# Substitutions in a nanobody against a plasmid stabilization protein

The target is a plasmid stabilization protein from Planctomycetia, and the binder is a nanobody. The site is mostly helical, and its difficulty is chemical: greasy side chains lie among acids and bases of both signs. A binder must bury hydrophobic groups there without leaving charges unpaired or facing their like. No laboratory measurement is involved: structures and outcomes alike are computed, each effect being called from a structure prediction model's own score for the interface.

Target sequence: MNGRISKRRAAERDLVDVFHYYLSKKTLKTARGFLTQAEATFERLAKMPSLGTRYHLPGRDDVEVRYMPISRFRMYIVFYRPATDGVEILRVIHGARDIESLAGLHPG

Starting nanobody: QVQLQESGGGLVQAGGSLRLTCALSERISSRYLVGWFRQPPGKEREFVASLRWGDGSTHYTDSVKGRFTISRDNAENTLYLQMNSLKTEDTAVYYCAAGEFDFSSLENLQDYWGQGTQVTVSS

Modelled complex:
């Protein structure tokens, strides 16, 4: 285990929302599969925080935000920042959504 | 170990109402997600509604929005499903479910299920 995984409250809400989406549209098995793959993706990022693609926040070059698709659920994108001892998960967003309207990508 | 016991099922005419009750054998933490699933005849079990125990937030499958209301009573340690404007397609065995939704490790989710209560909606 090379690092910690912490999740902001917005990311936790995103995960619950996607879980319920799959409960409503698919099956409990698929909804649980999404959570399993999200955790596996977070573990990969915690081991290698530079693995995702740098996302440039307008006006905040002092903040490193990165993104990576969730394994097997690649329409969902993890937005995270490297931290001293792992990663901080900021959001989990459907890739077709307007990224500019996303709250919670800003540190703090 | 949480045990779940459903009651309140039965036979009702279309357009009618029923209230399902799920008694939980012990208090659960704020991290629990509780809810209702149903299994229509010859079909797989499907999601109906859920409630996050800690903040009371709710989610509903599209086919029941506006007709069903999930709620809780912390003092009685009880989950409810109020079903109004019932339709024949609501006929199913209804199951109460609970699971601890631990964000520190998503892989360790544990689900608890009741034995089910039959709801039959006649035309």
């Amino acid at each position: 285990m090379n690092g910690r995984i912490s999740k902001r409250r917005a990311a936790e809400r995103d995960l619950v929302d996607v879980f319920h989406y799959y409960l409503s549209k698919k099956t409990l098995k698929t909804a649980r599969g999404f959570l399993t793959q999200a955790e596996a993706t977070f573990e990969r990022l915690a081991k290698m925080p530079s693995l995702g693609t740098r996302y440039h926040l307008p006006g905040r070059d002092d903040v490193e935000v990165r993104y990576m698709p969730i394994s097997r659920f690649r329409m969902y994108i993890v937005f995270y920042r490297p931290a001293t001892d792992g990663v901080e998960i900021l959001r989990v967003i459907h890739g077709a959504r307007d990224i500019e309207s996303l709250a919670g990508l800003h540190p703090g | 170990q949480v045990q779940l016991q459903e009651s309140g099922g039965g036979l009702v005419q279309a357009g009618g109402s029923l209230r399902l009750t799920c008694a939980l054998s012990e208090r659960i933490s704020s991290r629990y997600l509780v809810g209702w699933f149903r299994q229509p005849p010859g079909k797989e079990r499907e999601f109906v509604a859920s409630l996050r125990w800690g903040d009371g937030s709710t989610h509903y499958t599209d086919s029941v929005k506006g007709r069903f209301t999930i709620s809780r009573d912390n003092a009685e340690n009880t989950l409810y499903l109020q079903m109004n404007s019932l339709k024949t397609e609501d006929t199913a065995v209804y199951y109460c479910a609970a699971g601890e939704f631990d964000f520190s490790s998503l892989e360790n989710l544990q689900d608890y299920w009741g034995q089910g209560t039959q709801v039959t909606v006649s035309s």

Residues are numbered sequentially along each chain shown. In the starting model, binder residues F101, F103 and L106 of CDR3 cover target residues V16, L15 and L35, while framework residues F37 and F47 reach target L23. Binder D62 and D111 pair with target K25 and R32. Each design below is compared with the best design so far, which at first is this one.

## L106W

L106, in CDR3, packs against target L35 and E39. The substitution offers a larger aromatic surface.

Record: substitution L106W; standing against the best design so far: predicted to match it. The best design so far is unchanged. W106 keeps both contacts, adds packing on L15 and hydrogen-bonds to E39, but F103 loses its own contact with L15. The gain and the loss possibly offset each other.

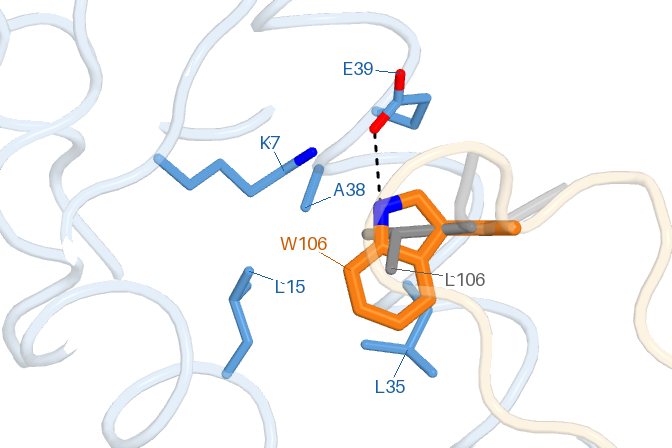
L106W in close-up, with the old side chain gray, the new one orange and target residues K7, L15, L35, A38 and E39 blue. In every panel, a dashed line is a polar contact in that particular model; a bond that most other predictions lack is treated as absent in the text.

## S50Y

S50, in CDR2, hydrogen-bonds to target H20. Tyrosine keeps a hydroxyl but adds a large ring.

S50Y is likely, relative to the best design so far, strongly detrimental to binding the target, and is not carried forward. The model places Y50 without confidence, so there are no contacts to interpret. A plausible reason is size: the ring may be too bulky for a place that suits serine.

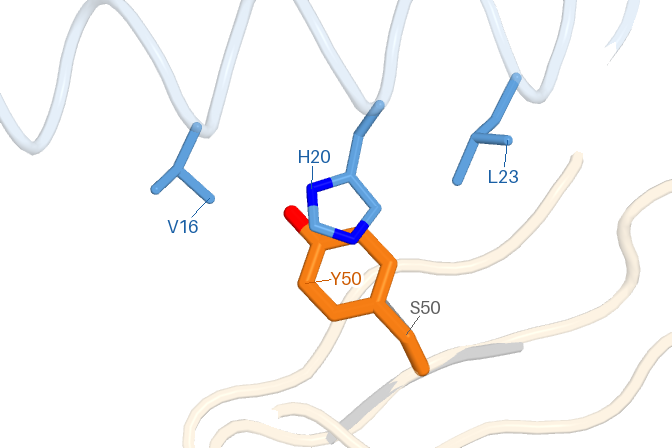
S50Y laid onto the earlier design's pose, near target V16, H20 and L23.

## F101G

F101, in CDR3, packs on target V16 and L35. Glycine removes the whole side chain.

F101G is predicted to weaken binding by a wide margin, and the best design so far stays. No reliable pose emerges for G101. The likely reason is the loss of a large hydrophobic group facing two hydrophobic target residues.

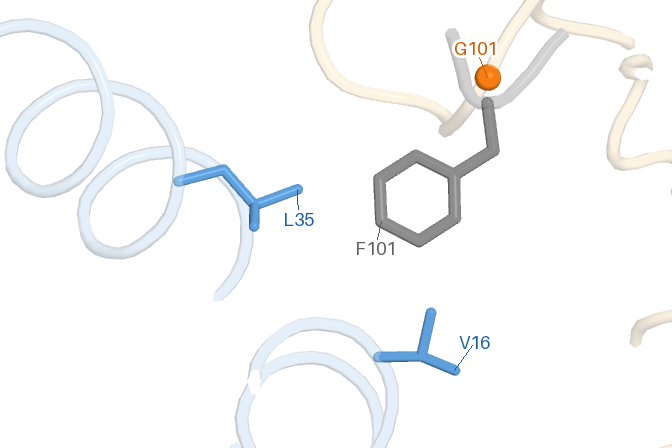
F101G in close-up, with target V16 and L35.

## S105N

S105, in CDR3, makes only slight contact with target E39. Asparagine is larger and carries an amide.

Note on S105N: predicted binding goes up, by a large margin, and this becomes the best design so far. N105 itself still only grazes E39. The visible changes are elsewhere: R52 of CDR2 now hydrogen-bonds to the backbone of R13, packs on V16 and forms a salt bridge with D17, while F103 loses L15. The new charge pairing may contribute, but the contacts at position 105 do not explain the size of the effect.

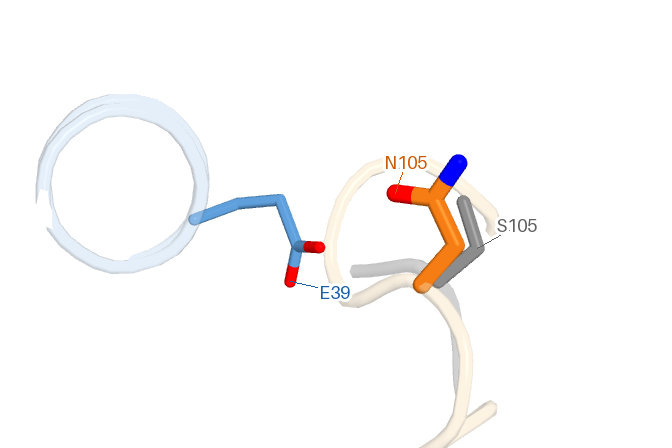
S105N in close-up, with target E39.

## L33P, S50D and F103L

Three substitutions arrive together. L33, in CDR1, packs on target F19 and H20. S50 hydrogen-bonds to H20 and packs on it. F103, in CDR3, packs on E12 and V16, and its backbone hydrogen-bonds to K7.

It is the L33P, S50D and F103L variant whose binding to the target is assessed here, and that binding is predicted to be far weaker than that of the best design so far, which is kept. None of the three new residues has a dependable pose. Proline's rigidity, aspartate's charge or leucine's smaller surface could each be at fault; the set cannot separate them.

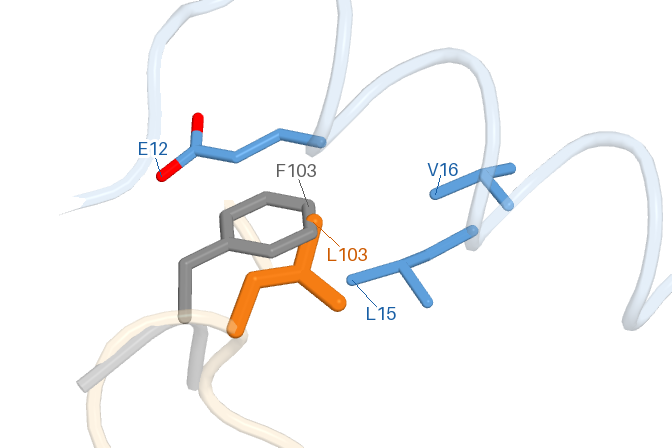
F103L in close-up, with target E12, L15 and V16.

## E107R

E107, in CDR3, packs on target T36, with the acids E39 and E43 nearby. Arginine reverses its charge.

Record: substitution E107R; standing against the best design so far: predicted to outperform it. It is carried forward. R107 keeps T36, adds packing on E39 and forms a salt bridge with E43, although R52 loses its hydrogen bond to the backbone of R13. A positive charge probably suits this acidic patch better than a negative one.

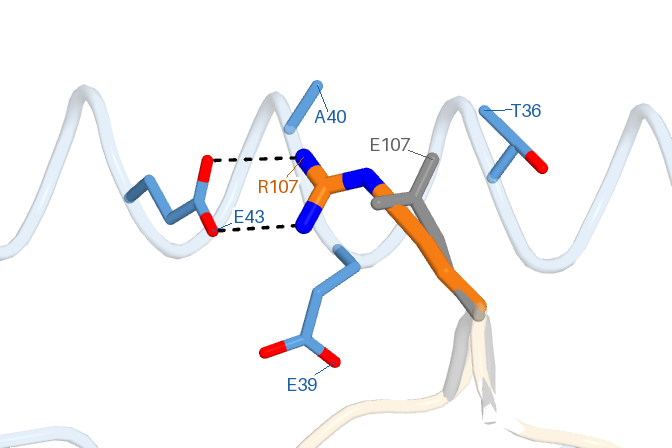
E107R in close-up, with target T36, E39, A40 and E43.

## R107Y

R107 now packs on target T36 and E39 and pairs with E43. Tyrosine exchanges the charge for an aromatic ring and a hydroxyl.

R107Y is likely, relative to the best design so far, detrimental to binding the target, and is set aside. Y107 packs on T36, E39 and E43 and hydrogen-bonds to E43 and to the backbone of A40, while L106 loses its backbone hydrogen bond to E39. The new contacts are numerous, but a neutral side chain cannot replace the salt bridge, which may be the reason.

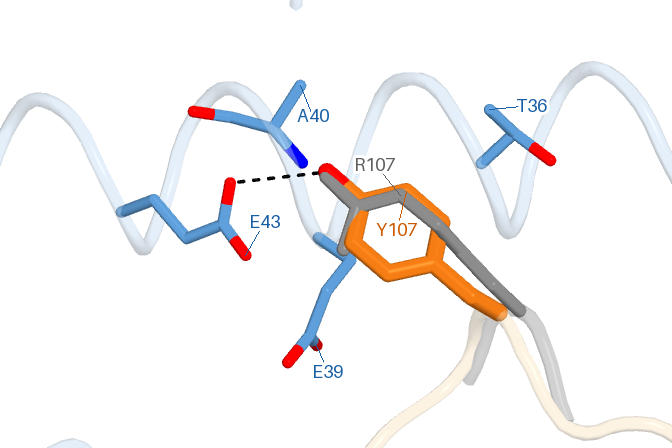
R107Y in close-up, with target T36, E39, A40 and E43.

## R52F

R52, in CDR2, packs on target V16 and pairs with D17, but also lies close to R13, which has the same charge. Phenylalanine is uncharged.

R52F is predicted to have no appreciable effect on binding, so the best design so far stands. F52 keeps only the packing on V16. Losing the attraction to D17 may be balanced by losing the repulsion from R13.

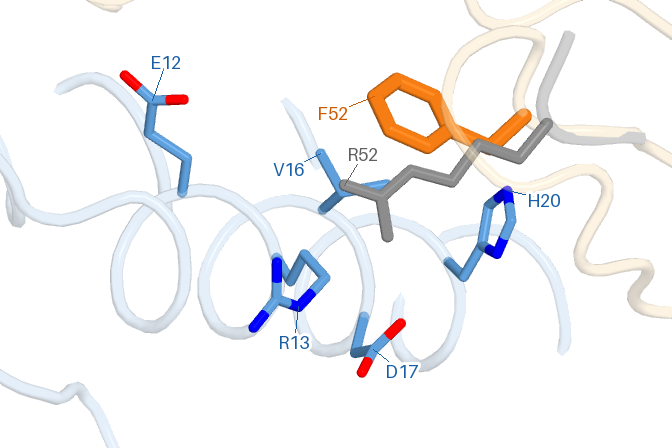
R52F in close-up, with target E12, R13, V16, D17 and H20.

## N108I

N108, in CDR3, has no steady contact with the target. Isoleucine replaces its polar amide with a greasy side chain.

Note on N108I: predicted binding goes down, and steeply; the design is not kept. I108 only skims R32. L106 gains A38 and F42, but R52 loses V16 and D17, and H59 of CDR2 loses its hydrogen bond to H20. A hydrophobic side chain finds little to bury against here, which may be part of the cause.

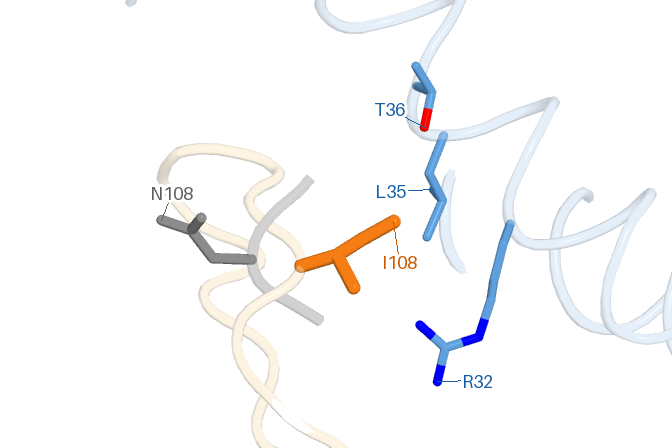
N108I in close-up, with target R32, L35 and T36.

## L33I, R52H and G99I

L33 packs on target F19 and H20; R52 has the contacts described above; G99, in CDR3, has no steady contact. All three change at once.

It is the L33I, R52H and G99I variant whose binding is assessed here, and that binding is predicted to be stronger than that of the best design so far, whose place it takes. I33 adds V16 to its contacts, H52 retains only V16, and I99 packs on F19 and L23. The added hydrophobic contact probably helps, though the credit cannot be divided among the three.

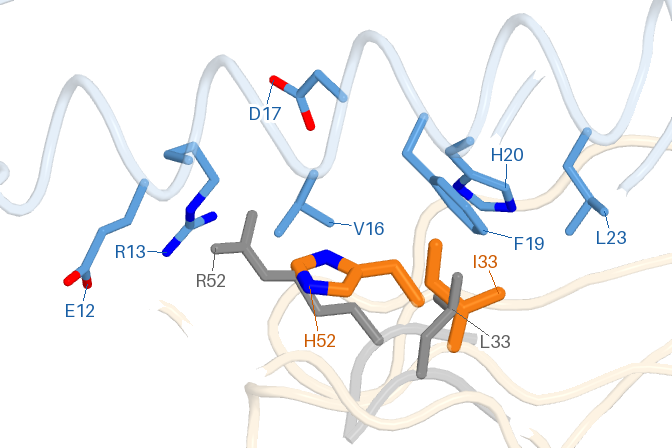
L33I and R52H in close-up, with target E12, R13, V16, D17, F19, H20 and L23.

## F101Y

F101 now packs on target V16, F19 and L35. Tyrosine preserves the ring and adds a hydroxyl.

Record: substitution F101Y; standing against the best design so far: predicted to underperform it. The best design so far remains. Y101 makes the same three contacts, so they do not explain the drop. The added polarity may be unwelcome among hydrophobic neighbors.

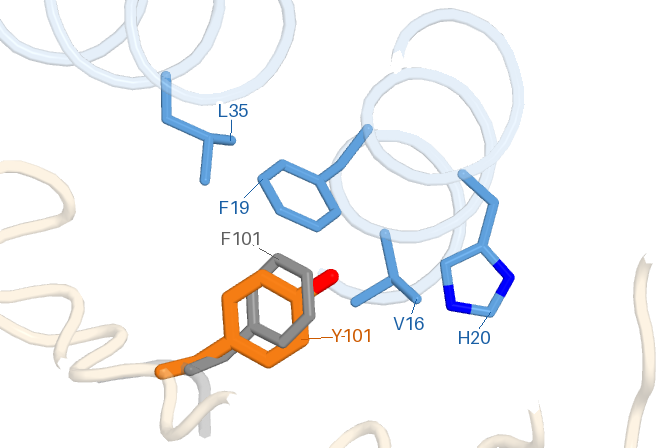
F101Y in close-up, with target V16, F19, H20 and L35.

## L51F, F103Y and L109N

L51, in CDR2, only brushes target H20. F103 packs on E12 and V16, with its backbone bonded to K7. L109, in CDR3, packs on F19, R32 and L35, and its backbone hydrogen-bonds to R32.

This set is likely, relative to the best design so far, detrimental to binding the target, and is dropped. F51 has no steady contact, Y103 keeps all of F103's contacts, and N109 retains only packing on R32. Nearby, I33 loses V16, while I99 gains L28. Polar asparagine is a poorer match for F19 and L35, but no single substitution can be blamed.

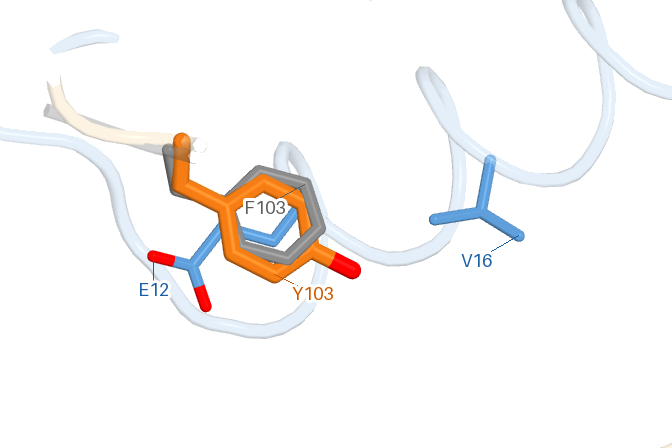
F103Y in close-up, with target E12 and V16.

## N105T

N105 makes slight contact with target E39. Threonine is also polar, but has a branched side chain and no amide.

N105T is predicted to weaken binding severely, and N105 stays. T105 grazes E39 just as before. R107 gains a salt bridge and a backbone hydrogen bond with E39, yet L106 loses K7 and L15, and L109 loses its packing on R32. Weaker hydrophobic contact by the neighbors may matter, but position 105's own contacts leave the result unexplained.

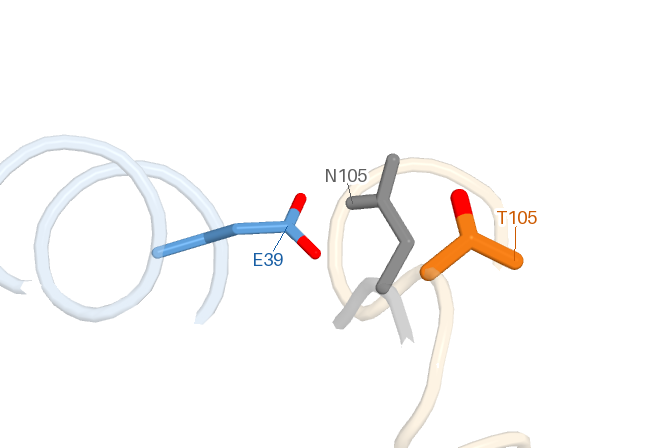
N105T in close-up, with target E39.

## S50Q, H59S and F103Y

S50 hydrogen-bonds to target H20. H59 packs on H20 and S24 and hydrogen-bonds to S24. F103 is placed as before.

Note on S50Q, H59S and F103Y: predicted binding goes down, by a large margin, and none is carried forward. Q50 hydrogen-bonds to H20 and its backbone and packs on H20 and L23; S59 bonds to and packs on H20 but loses S24; Y103 repeats F103's contacts. More contacts at position 50 do not rescue the set, and the cause cannot be assigned.

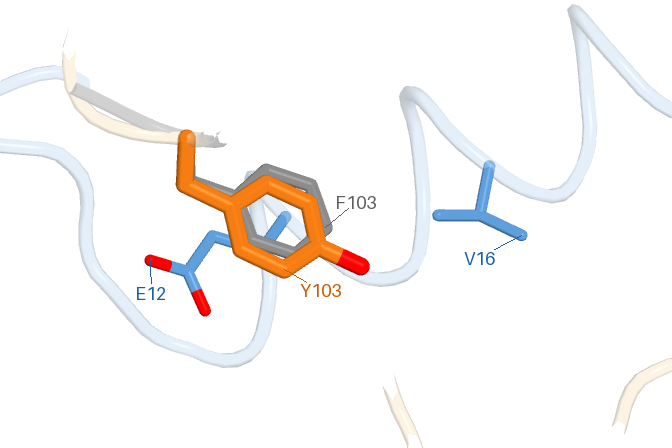
F103Y in close-up, with target E12 and V16.

## S104K

S104, in CDR3, lightly touches target K7 and E39. Lysine is longer and positively charged.

It is the S104K variant whose binding is assessed here, and that binding is predicted to be on par with that of the best design so far, which is retained. K104 makes the same light contacts. Attraction to E39 and repulsion from K7 may roughly cancel.

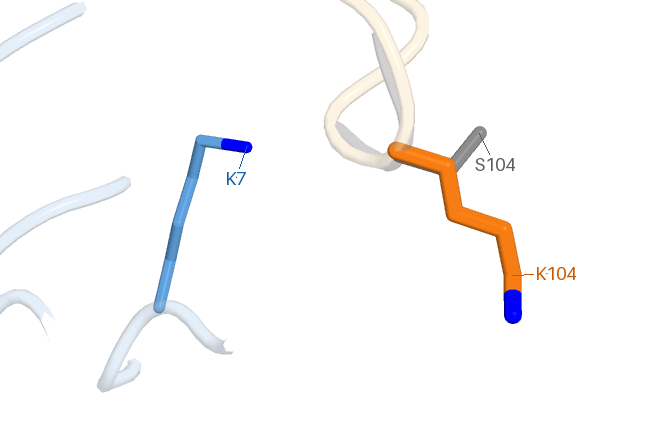
S104K in close-up, with target K7.

## H52R, N105S and R107A

H52 packs on target V16, N105 grazes E39, and R107 packs on T36 and E39 and pairs with E43. All three are replaced together.

Record: substitution set H52R, N105S and R107A; standing against the best design so far: predicted to underperform it badly. It is not adopted. R52 packs on R13 and V16 and regains the salt bridge with D17, S105 still grazes E39, and A107 keeps only a backbone hydrogen bond to E39. L106 also loses K7. Alanine cannot pair with E43, a likely but unisolated part of the loss.

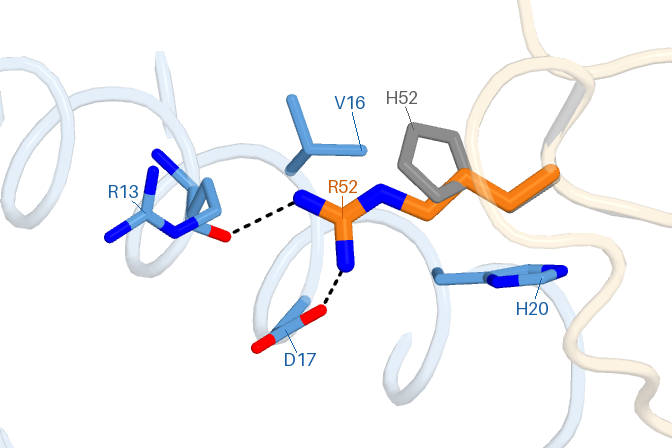
H52R in close-up, with target R13, V16, D17 and H20.

## L106F

L106 now packs on target K7, L15, L35 and E39, and its backbone hydrogen-bonds to E39. Phenylalanine puts a flat ring there.

L106F is likely, relative to the best design so far, strongly detrimental to binding the target, so L106 stays. F106 loses K7 but keeps the rest. R107 gains a salt bridge and a backbone hydrogen bond with E39, while I33 loses V16. The ring's different shape may fit less well in this design, though the contacts show only modest losses.

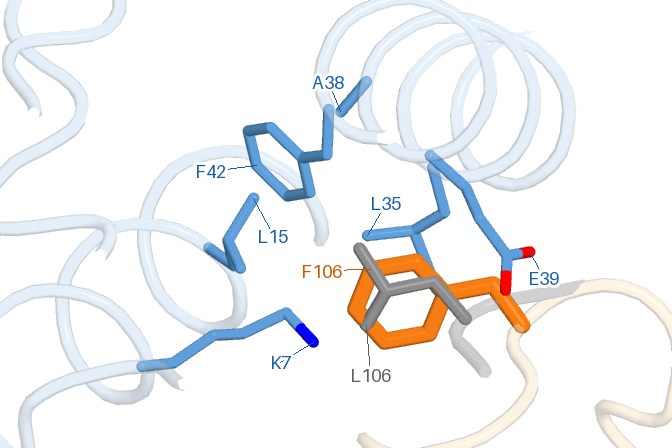
L106F in close-up, with target K7, L15, L35, A38, E39 and F42.

## L106Y

The same leucine is replaced by tyrosine, a ring with a polar hydroxyl.

L106Y is predicted to weaken binding, and the best design so far is unchanged. Y106 reproduces every contact of L106, but H52 and F103 both lose V16. A larger, more polar side chain may disturb its neighbors' packing.

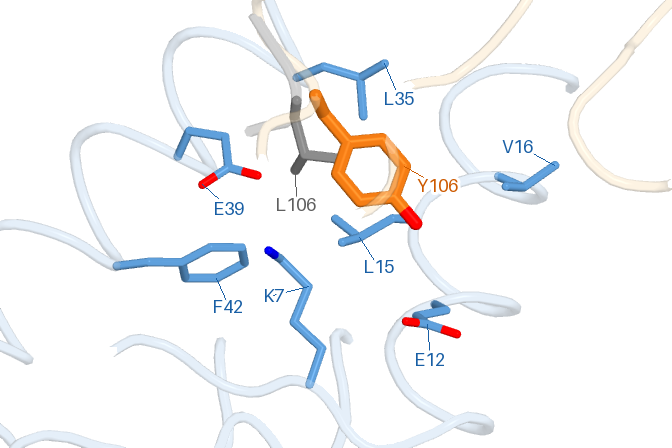
L106Y in close-up, with target K7, E12, L15, V16, L35, E39 and F42.

## L109V

L109 packs on target F19, R32 and L35, with a backbone hydrogen bond to R32. Valine is smaller but still hydrophobic.

Note on L109V: predicted binding stays put, and L109 is kept. V109 loses F19 but holds R32, L35 and the backbone hydrogen bond. Keeping the hydrophobic character probably limits the cost.

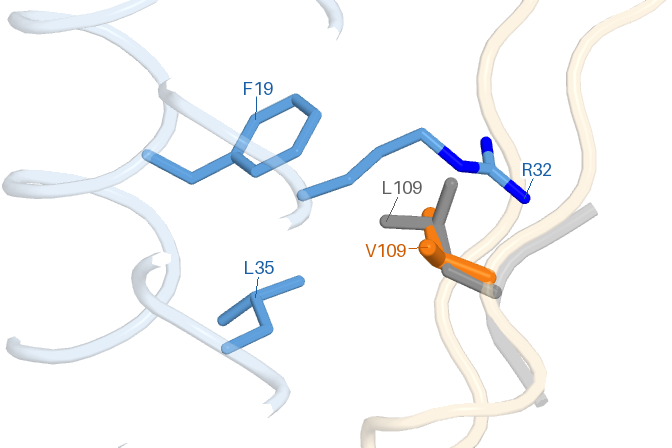
L109V in close-up, with target F19, R32 and L35.

## The best design overall

The best design overall carries L33I, R52H, G99I, S105N and E107R. Its predicted binding is far stronger than the starting nanobody's, and its modelled interface is confident.

Final nanobody: QVQLQESGGGLVQAGGSLRLTCALSERISSRYIVGWFRQPPGKEREFVASLHWGDGSTHYTDSVKGRFTISRDNAENTLYLQMNSLKTEDTAVYYCAAIEFDFSNLRNLQDYWGQGTQVTVSS

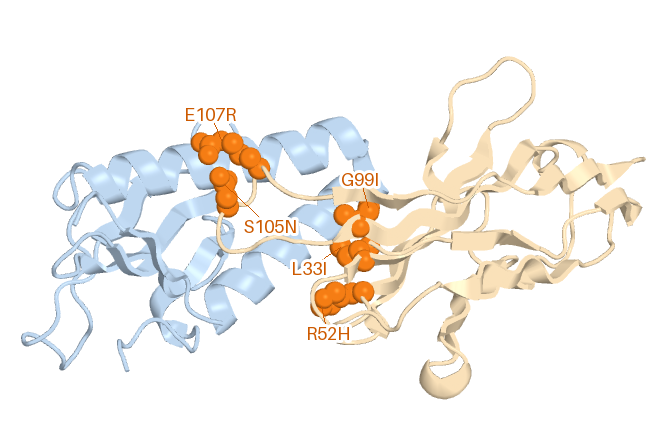
The whole final complex, with the target pale blue, the binder pale orange and the side chains that differ from the start shown as orange spheres.

## What this target wants from a binder

The predictions favor a hydrophobic CDR3 core against target V16, F19, L23 and L35. At position 101 they favor phenylalanine: glycine costs a great deal and tyrosine less. At 106 leucine is the safest choice; tryptophan only ties in the starting design, and phenylalanine and tyrosine lose in the later one. Position 109 tolerates valine. Isoleucines at 33 and 99 come with a gain, but only alongside R52H.

Charge matters at the rim. Arginine at 107 suits target E39 and E43 better than glutamate or tyrosine. Position 52 is more forgiving, since phenylalanine ties with arginine despite losing the salt bridge to D17.

Small or polar positions deserve care. Serine at 50 is best left alone: tyrosine alone is predicted to be very costly, and aspartate and glutamine appear only in losing sets. Asparagine at 105 is strongly favored over serine and threonine, for reasons its contacts do not reveal. Isoleucine at 108 is to be avoided. F103 is best kept, though its replacements were never tested alone. Throughout, a longer list of contacts is no guarantee of stronger predicted binding.